Interviewer: What is the target, and where does the binder sit?

Designer: It is a peptidase S24/S26A/S26B/S26C domain-containing protein from Oscillospiraceae. The binder, a nanobody, is modelled against a helix near its N-terminus and the neighbouring strands and loops. None of these binders has been made or assayed, so structures and binding effects alike are predictions.

Interviewer: The target sequence is: MSEKVSLNDMAPVIRDALDNHGEVSFVSAGRSMLPLIRDRKDTITLVKPKKAIKPGDIVFYQRDNGQFVLHRVMFINSGAFVMRGDNQWDNEYNIRSDQIIGVLKSFERDGKVHNVTDSDYLMYVKFLSVIRFIRKTYYGFKSKVYKFVKYLVKR

The starting nanobody, numbered sequentially rather than by an antibody scheme, is: QVKLEESGGGLVQAGRSLRLSCAASEHLSSLFGMGWFRQAPGKERESVAVINISAGSTSYADSVKGRFTISRDNAKKTLYLQMNSLKPEDTAVYYCAAAKYPDVPWDSWGQGTQVTVSS

The two are predicted to dock like this:
Amino acid sequence: MSEKVSLNDMAPVIRDALDNHGEVSFVSAGRSMLPLIRDRKDTITLVKPKKAIKPGDIVFYQRDNGQFVLHRVMFINSGAFVMRGDNQWDNEYNIRSDQIIGVLKSFERDGKVHNVTDSDYLMYVKFLSVIRFIRKTYYGFKSKVYKFVKYLVKR
Amino acid sequence: QVKLEESGGGLVQAGRSLRLSCAASEHLSSLFGMGWFRQAPGKERESVAVINISAGSTSYADSVKGRFTISRDNAKKTLYLQMNSLKPEDTAVYYCAAAKYPDVPWDSWGQGTQVTVSS
Repeated sequence: MSEKVSLNDMAPVIRDALDNHGEVSFVSAGRSMLPLIRDRKDTITLVKPKKAIKPGDIVFYQRDNGQFVLHRVMFINSGAFVMRGDNQWDNEYNIRSDQIIGVLKSFERDGKVHNVTDSDYLMYVKFLSVIRFIRKTYYGFKSKVYKFVKYLVKR
Repeated sequence: QVKLEESGGGLVQAGRSLRLSCAASEHLSSLFGMGWFRQAPGKERESVAVINISAGSTSYADSVKGRFTISRDNAKKTLYLQMNSLKPEDTAVYYCAAAKYPDVPWDSWGQGTQVTVSS
């Protein structure tokens, strides 16, 4: 219980900030939202999920094991959410609305604030599948080059 | 990583008060949150009090509400726990912890300070 209590202690603090100030901001950890949000670099700003959450929204939620996650809503099926990180390939199914803590409003990278309503962000979302494909191909090629170089020098 | 050092623990009679301090190696503004945790003999570590550094909002375990107060002094880079109306059940090692990234919290811990409450 102590490990789960430690993880769960932060959720009330985040929810209280959302309730009392309408928003909460913090530097996000994790690589699952690359290239959009960088691990331990970029600041995110969340708001209460007051409006109907729709496909394309980025939400901050807590899994049943206590882990916090920031992922994109792919689609909604009978009130259950299907999530996926921009840097991930597999969907996460059956996320309930009561697990959702906040919805992304904006993020700050390199001193510049980007709102989810900004045209450059909406362009990123529109072409996300192409972006993901290019990244997969690039890193796939890089991994093969590394393995080949390692093979050549292993002798 | 933030280095944390607790002080102020000791032996105290039930009903009395004690104030714990936790000195941080960097400005508290670099942190999202800080907290006090405790571990009694034969029990698992539990949260006592948590504070959001920026907003000042706090959360307490039910067993300490109304008796304990968490606070911080940003100028001194110090977190405090004021423990009033102490009970023998409050006997534990008390730990200070910090969270720079709330989505992977409690990444820094102090060494702990013993609090013993005699009846």

Each mutant is compared with the parent sequence, the best design so far. The binder's Y101, in CDR3, rests against target V27, A29 and R40. Can I order Y to Q at position 101 without worrying about losing binding?

Designer: No, predicted binding drops sharply. Glutamine reaches only target A29, and binder D103 loses its hydrogen bonds to target S28 and A29. The broad ring probably helps position the loop.

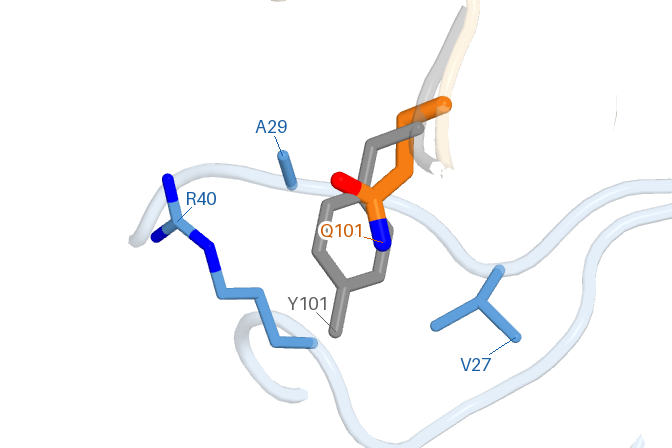
Y to Q at position 101, with the old side chain gray, the new one orange, and target V27, A29 and R40 blue. Each close-up shows one of several predicted models, with close polar atoms joined by dashes; only those that persist from model to model count as bonds in the text.

Interviewer: Binder D103 also touches target F60. What would you expect from Y to T at position 101 with D to N at position 103?

Designer: Expect much weaker binding. Threonine touches only target V27, and asparagine only A29. Losing the ring may again matter, but the two effects can't be separated.

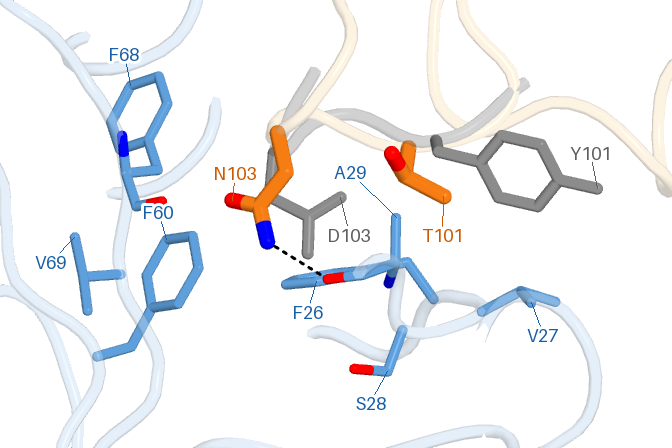
Y to T at position 101 and D to N at position 103, near target V27, S28, A29 and F60.

Interviewer: In CDR1, F32 nestles among target M10, I14, V24 and F26. Does F to Y at position 32, with Y to G at position 101, reduce affinity?

Designer: Yes, predicted affinity falls greatly, and no reliable binding arrangement emerges. A hydroxyl among oily residues, a floppier loop without its ring, or both could be responsible.

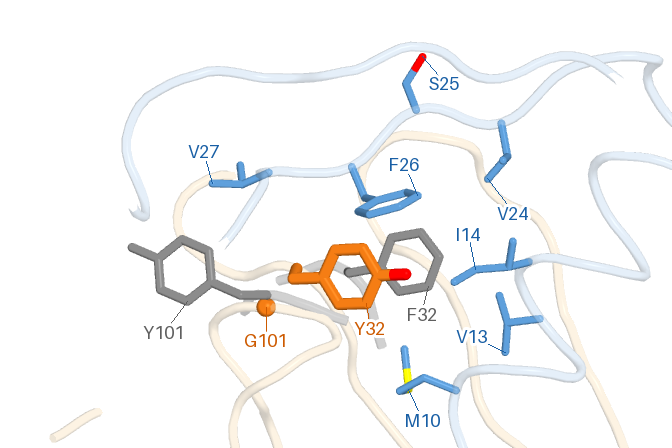
F to Y at position 32 and Y to G at position 101, near target M10, I14, F26 and V27.

Interviewer: A99 in CDR3 only grazes target M10. Does A to D at position 99 improve on the parent sequence?

Designer: No, predicted binding declines steeply, and the binder's placement becomes uncertain. A charge is probably costly so near a hydrophobic surface.

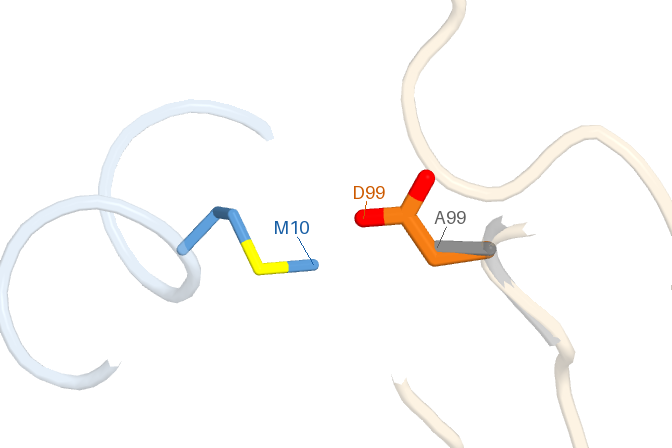
A to D at position 99, laid onto the parent sequence's pose beside target M10.

Interviewer: S57 in CDR2 touches target D16, and P105 in CDR3 touches target L7 and M10. Is the mutant with S to V at position 57 and P to D at position 105 worse at binding?

Designer: No, it's predicted to be better, and becomes the parent sequence. Valine covers V13, D16 and A17 on the target helix, aspartate meets target V5, and the binder shifts its pose. Added nonpolar contact may help, as may freeing the backbone from proline, but neither mutation can be credited alone.

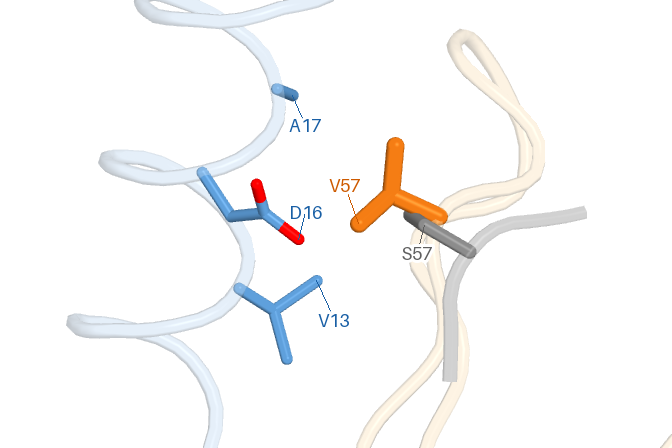
S to V at position 57, beside target V13, D16 and A17.

Interviewer: Binder D103 now shares a backbone hydrogen bond with target F68. Does D to H at position 103 reduce binding?

Designer: No, predicted binding holds, and the parent sequence stays. The bond persists, and since it joins two backbones, the side chain probably matters little.

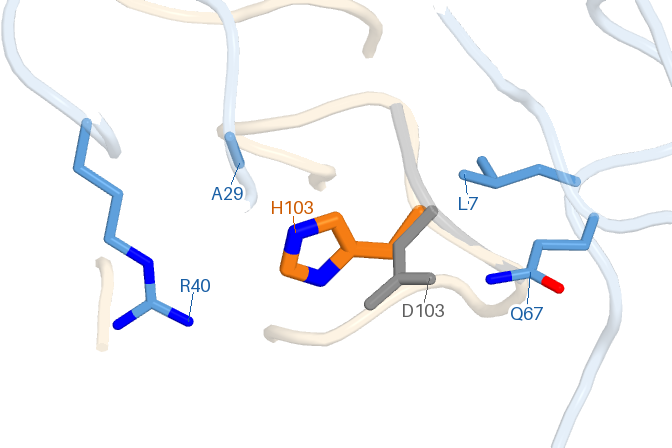
D to H at position 103, near target A29, R40 and Q67.

Interviewer: P102 in CDR3 lies against target F26, F60 and F68. Can I order P to T at position 102 without losing binding?

Designer: Yes, binding should hold steady in the prediction, though the mutation isn't kept. Threonine meets the same aromatic rings, suggesting that another compact residue can fill this space.

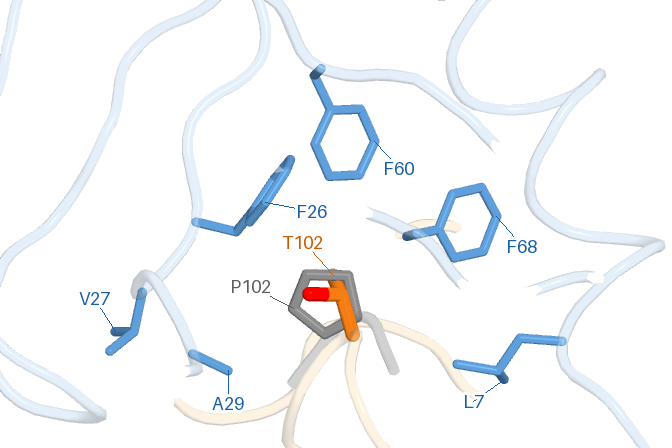
P to T at position 102, facing target F26, F60 and F68.

Interviewer: W106 in CDR3 contacts target V5, L7 and M10, and hydrogen-bonds to the backbones of V5 and S6. What would you expect from W to V at position 106?

Designer: Expect far weaker binding. Valine keeps the backbone bond to target V5 but loses M10 and the bond to S6. Binder V104 also loses its backbone bond to target L7. Valine apparently can't replace the indole's reach and hydrogen-bond donor.

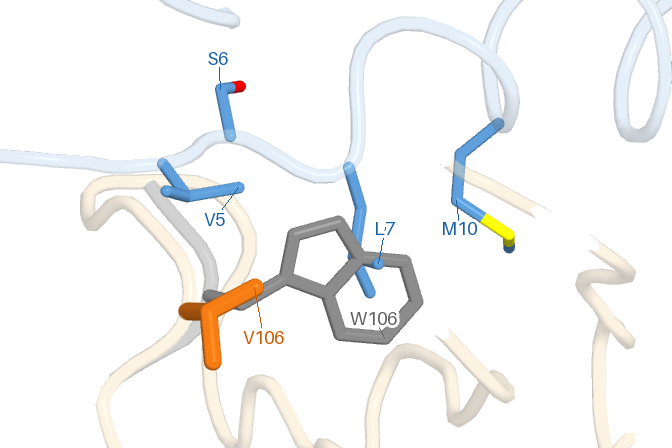
W to V at position 106, with target V5, S6, L7 and M10.

Interviewer: Binder D103 pairs with target F68, and binder D105 touches target V5. Does D to W at position 103, with D to N at position 105, reduce affinity?

Designer: No, computed affinity is about the same, so the parent sequence stands. Both contacts survive, and neither negative charge seems essential.

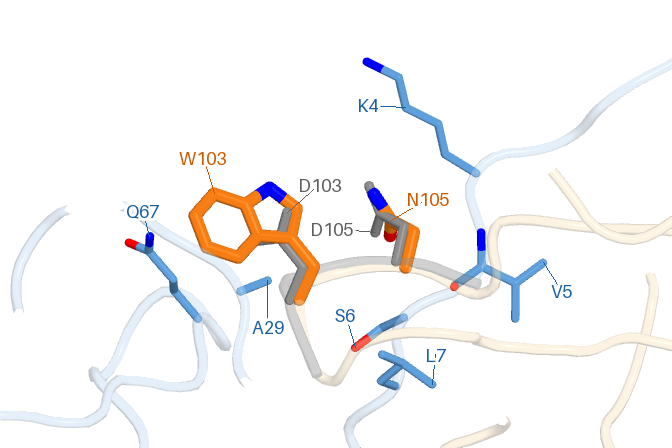
D to W at position 103 and D to N at position 105, near target V5, L7 and Q67.

Interviewer: Binder P102 faces the aromatic cluster, while V104 bonds to target L7's backbone and touches target Q67. Does P to I at position 102, with V to A at position 104, improve binding?

Designer: No, modelled binding declines. Isoleucine retains the aromatic contacts, but alanine loses Q67 and the backbone bond, only brushing L7. That loss is a plausible cause, though isoleucine's bulk could contribute.

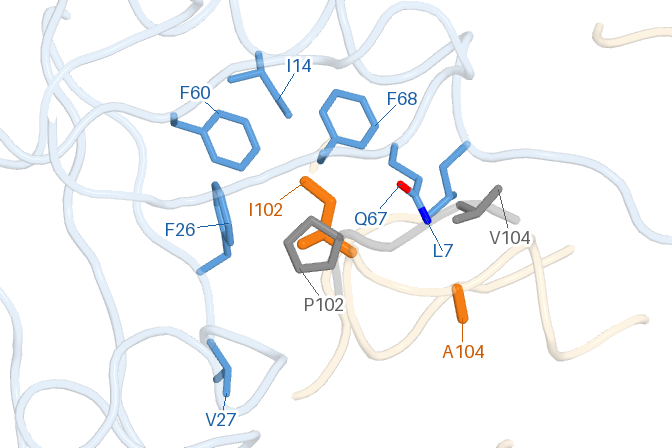
P to I at position 102 and V to A at position 104, near target L7, F26, F60, Q67 and F68.

Interviewer: Back to binder W106, lying across target V5, L7 and M10. Is the mutant with W to S at position 106 worse than the parent sequence?

Designer: Yes, it's predicted to be far worse. Serine makes no lasting contact, and binder V104 loses its bond to target L7 and its contact with Q67. As with valine, this suggests that tryptophan anchors the adjoining loop.

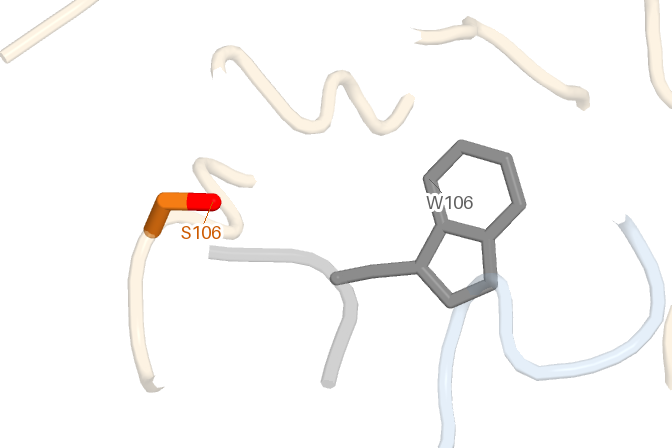
W to S at position 106, with the old binder laid onto the new pose and no target residue near enough to draw.

Interviewer: Binder A99 now sits against target L7. Does A to W at position 99 reduce binding?

Designer: Yes, predicted binding falls drastically, with no dependable pose to inspect. Taken with aspartate, this suggests room only for something small and uncharged.

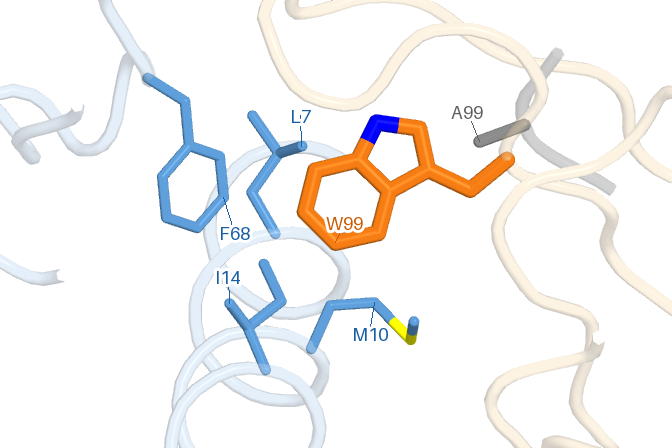
A to W at position 99, among target L7, M10, I14 and F68.

Interviewer: N52 in CDR2 touches target I14. Can I safely order N to W at position 52?

Designer: No, binding is expected to drop a long way. The binder can't be placed with confidence, so I can only infer that the indole is too bulky beside the helix.

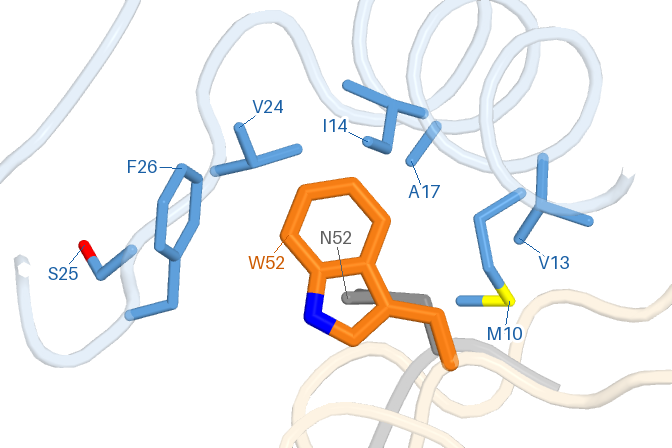
N to W at position 52, near target M10, V13, I14 and V24.

Interviewer: Binder V104 has its backbone bond to target L7 and leans on target Q67. What would you expect from V to I at position 104?

Designer: Expect stronger binding, probably, and this becomes the parent sequence. Isoleucine keeps both contacts and reaches target N65, so its extra carbon seems to fill spare room. Binder R45 also gains a salt bridge to target E3, and binder D103 a hydrogen bond to target Q67, although binder S54 loses its bond to target S25.

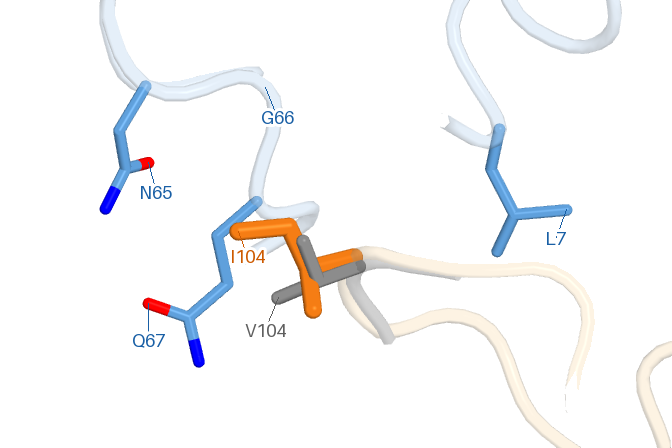
V to I at position 104, beside target L7, N65 and Q67.

Interviewer: Binder Y101 still spans target V27, A29 and R40. Does Y to I at position 101 reduce affinity?

Designer: Yes, it lowers predicted affinity. Isoleucine retains A29 and R40 but misses V27. Being hydrophobic seems insufficient without the ring's span.

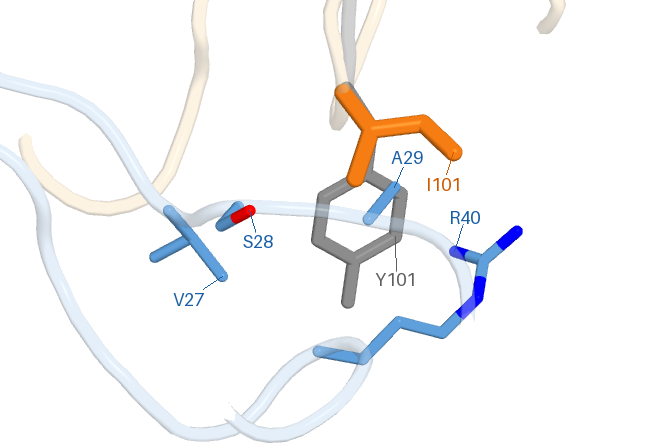
Y to I at position 101, with target V27, A29 and R40.

Interviewer: Return to binder N52, against target I14. Does N to L at position 52 improve on the parent sequence?

Designer: Yes, predicted binding improves, and the mutation is carried forward. Leucine contacts target M10, I14 and V24, and binder S54 regains its bond to target S25's backbone. A medium-sized nonpolar side chain probably suits this oily patch better than a polar amide or a large indole.

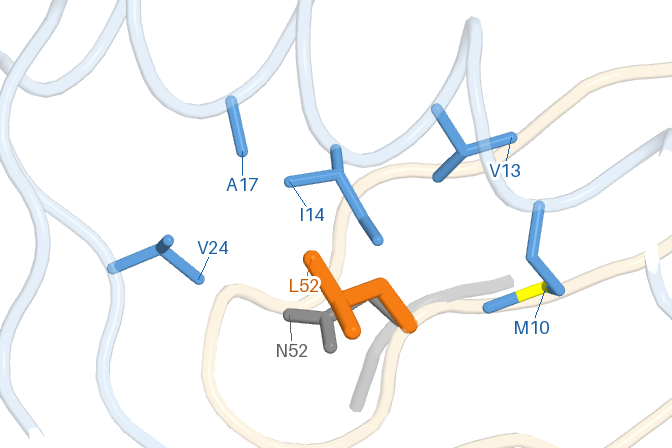
N to L at position 52, facing target M10, I14 and V24.

Interviewer: Binder P102 remains against target F26, F60 and F68. Is the mutant with P to M at position 102 worse at binding?

Designer: Yes, it's computed to be worse. Methionine keeps F26 and F60 but trades F68 for target S28 and A29, and binder D103 loses its bonds to target Q67 and F68. The longer side chain may pull the loop off that strand.

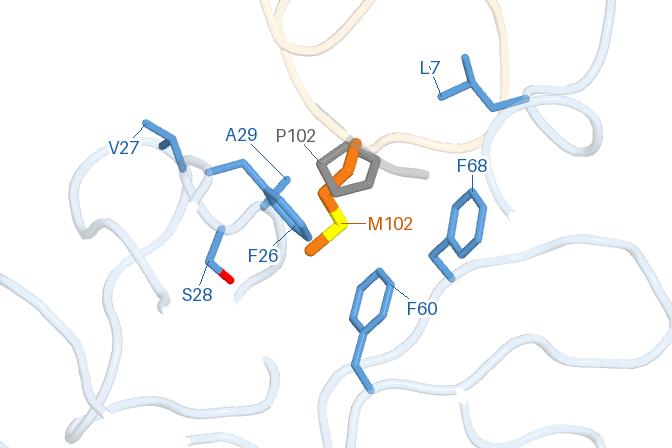
P to M at position 102, near target F26, S28, A29, F60 and F68.

Interviewer: Binder D105 touches only target V5. Does D to M at position 105 reduce binding?

Designer: No, modelled binding holds, and the parent sequence is unchanged. Methionine adds contact with target K4 to no evident benefit, again suggesting a tolerant position.

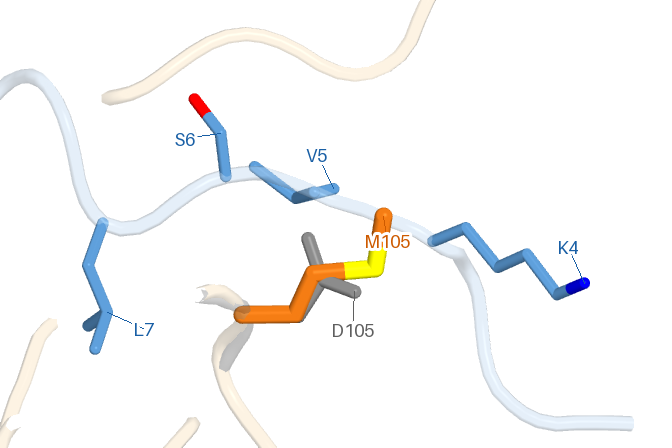
D to M at position 105, alongside target K4 and V5.

Interviewer: Which design is best overall?

Designer: The one combining N to L at position 52, S to V at position 57, V to I at position 104 and P to D at position 105. It is predicted to bind far better than the start, with a confidently modelled interface.

Its sequence is: QVKLEESGGGLVQAGRSLRLSCAASEHLSSLFGMGWFRQAPGKERESVAVILISAGVTSYADSVKGRFTISRDNAKKTLYLQMNSLKPEDTAVYYCAAAKYPDIDWDSWGQGTQVTVSS

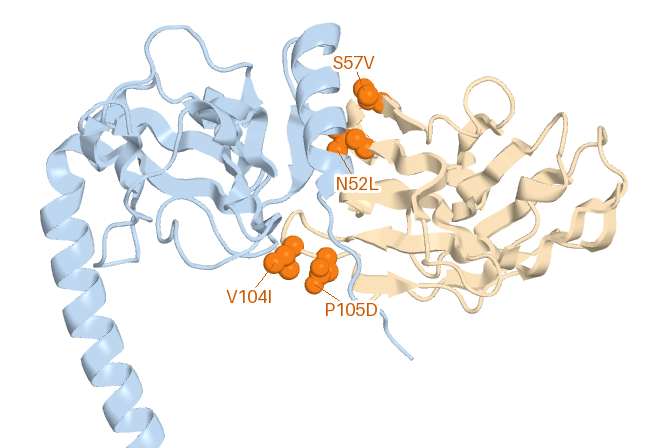
The final complex, with the target pale blue, the binder pale orange, and side chains that differ from the start as orange spheres.

Interviewer: So what does this target want from a binder?

Designer: The predictions favor nonpolar cover for its helix and adjacent strand. Binder F32 and L52 share target M10 and I14, while binder V57 lies over target V13 and A17, though its own contribution is unresolved.

They also favor a CDR3 whose backbone at positions 103, 104 and 106 hydrogen-bonds to target F68, L7 and V5, respectively. That loop does best with small alanine at 99, tyrosine at 101, compact proline or threonine at 102, isoleucine at 104 and tryptophan at 106. Positions 103 and 105 accept varied side chains.

They argue against removing the rings at binder positions 101 and 106, putting aspartate or great bulk at 99, a long side chain at 102, or something as large as tryptophan at 52.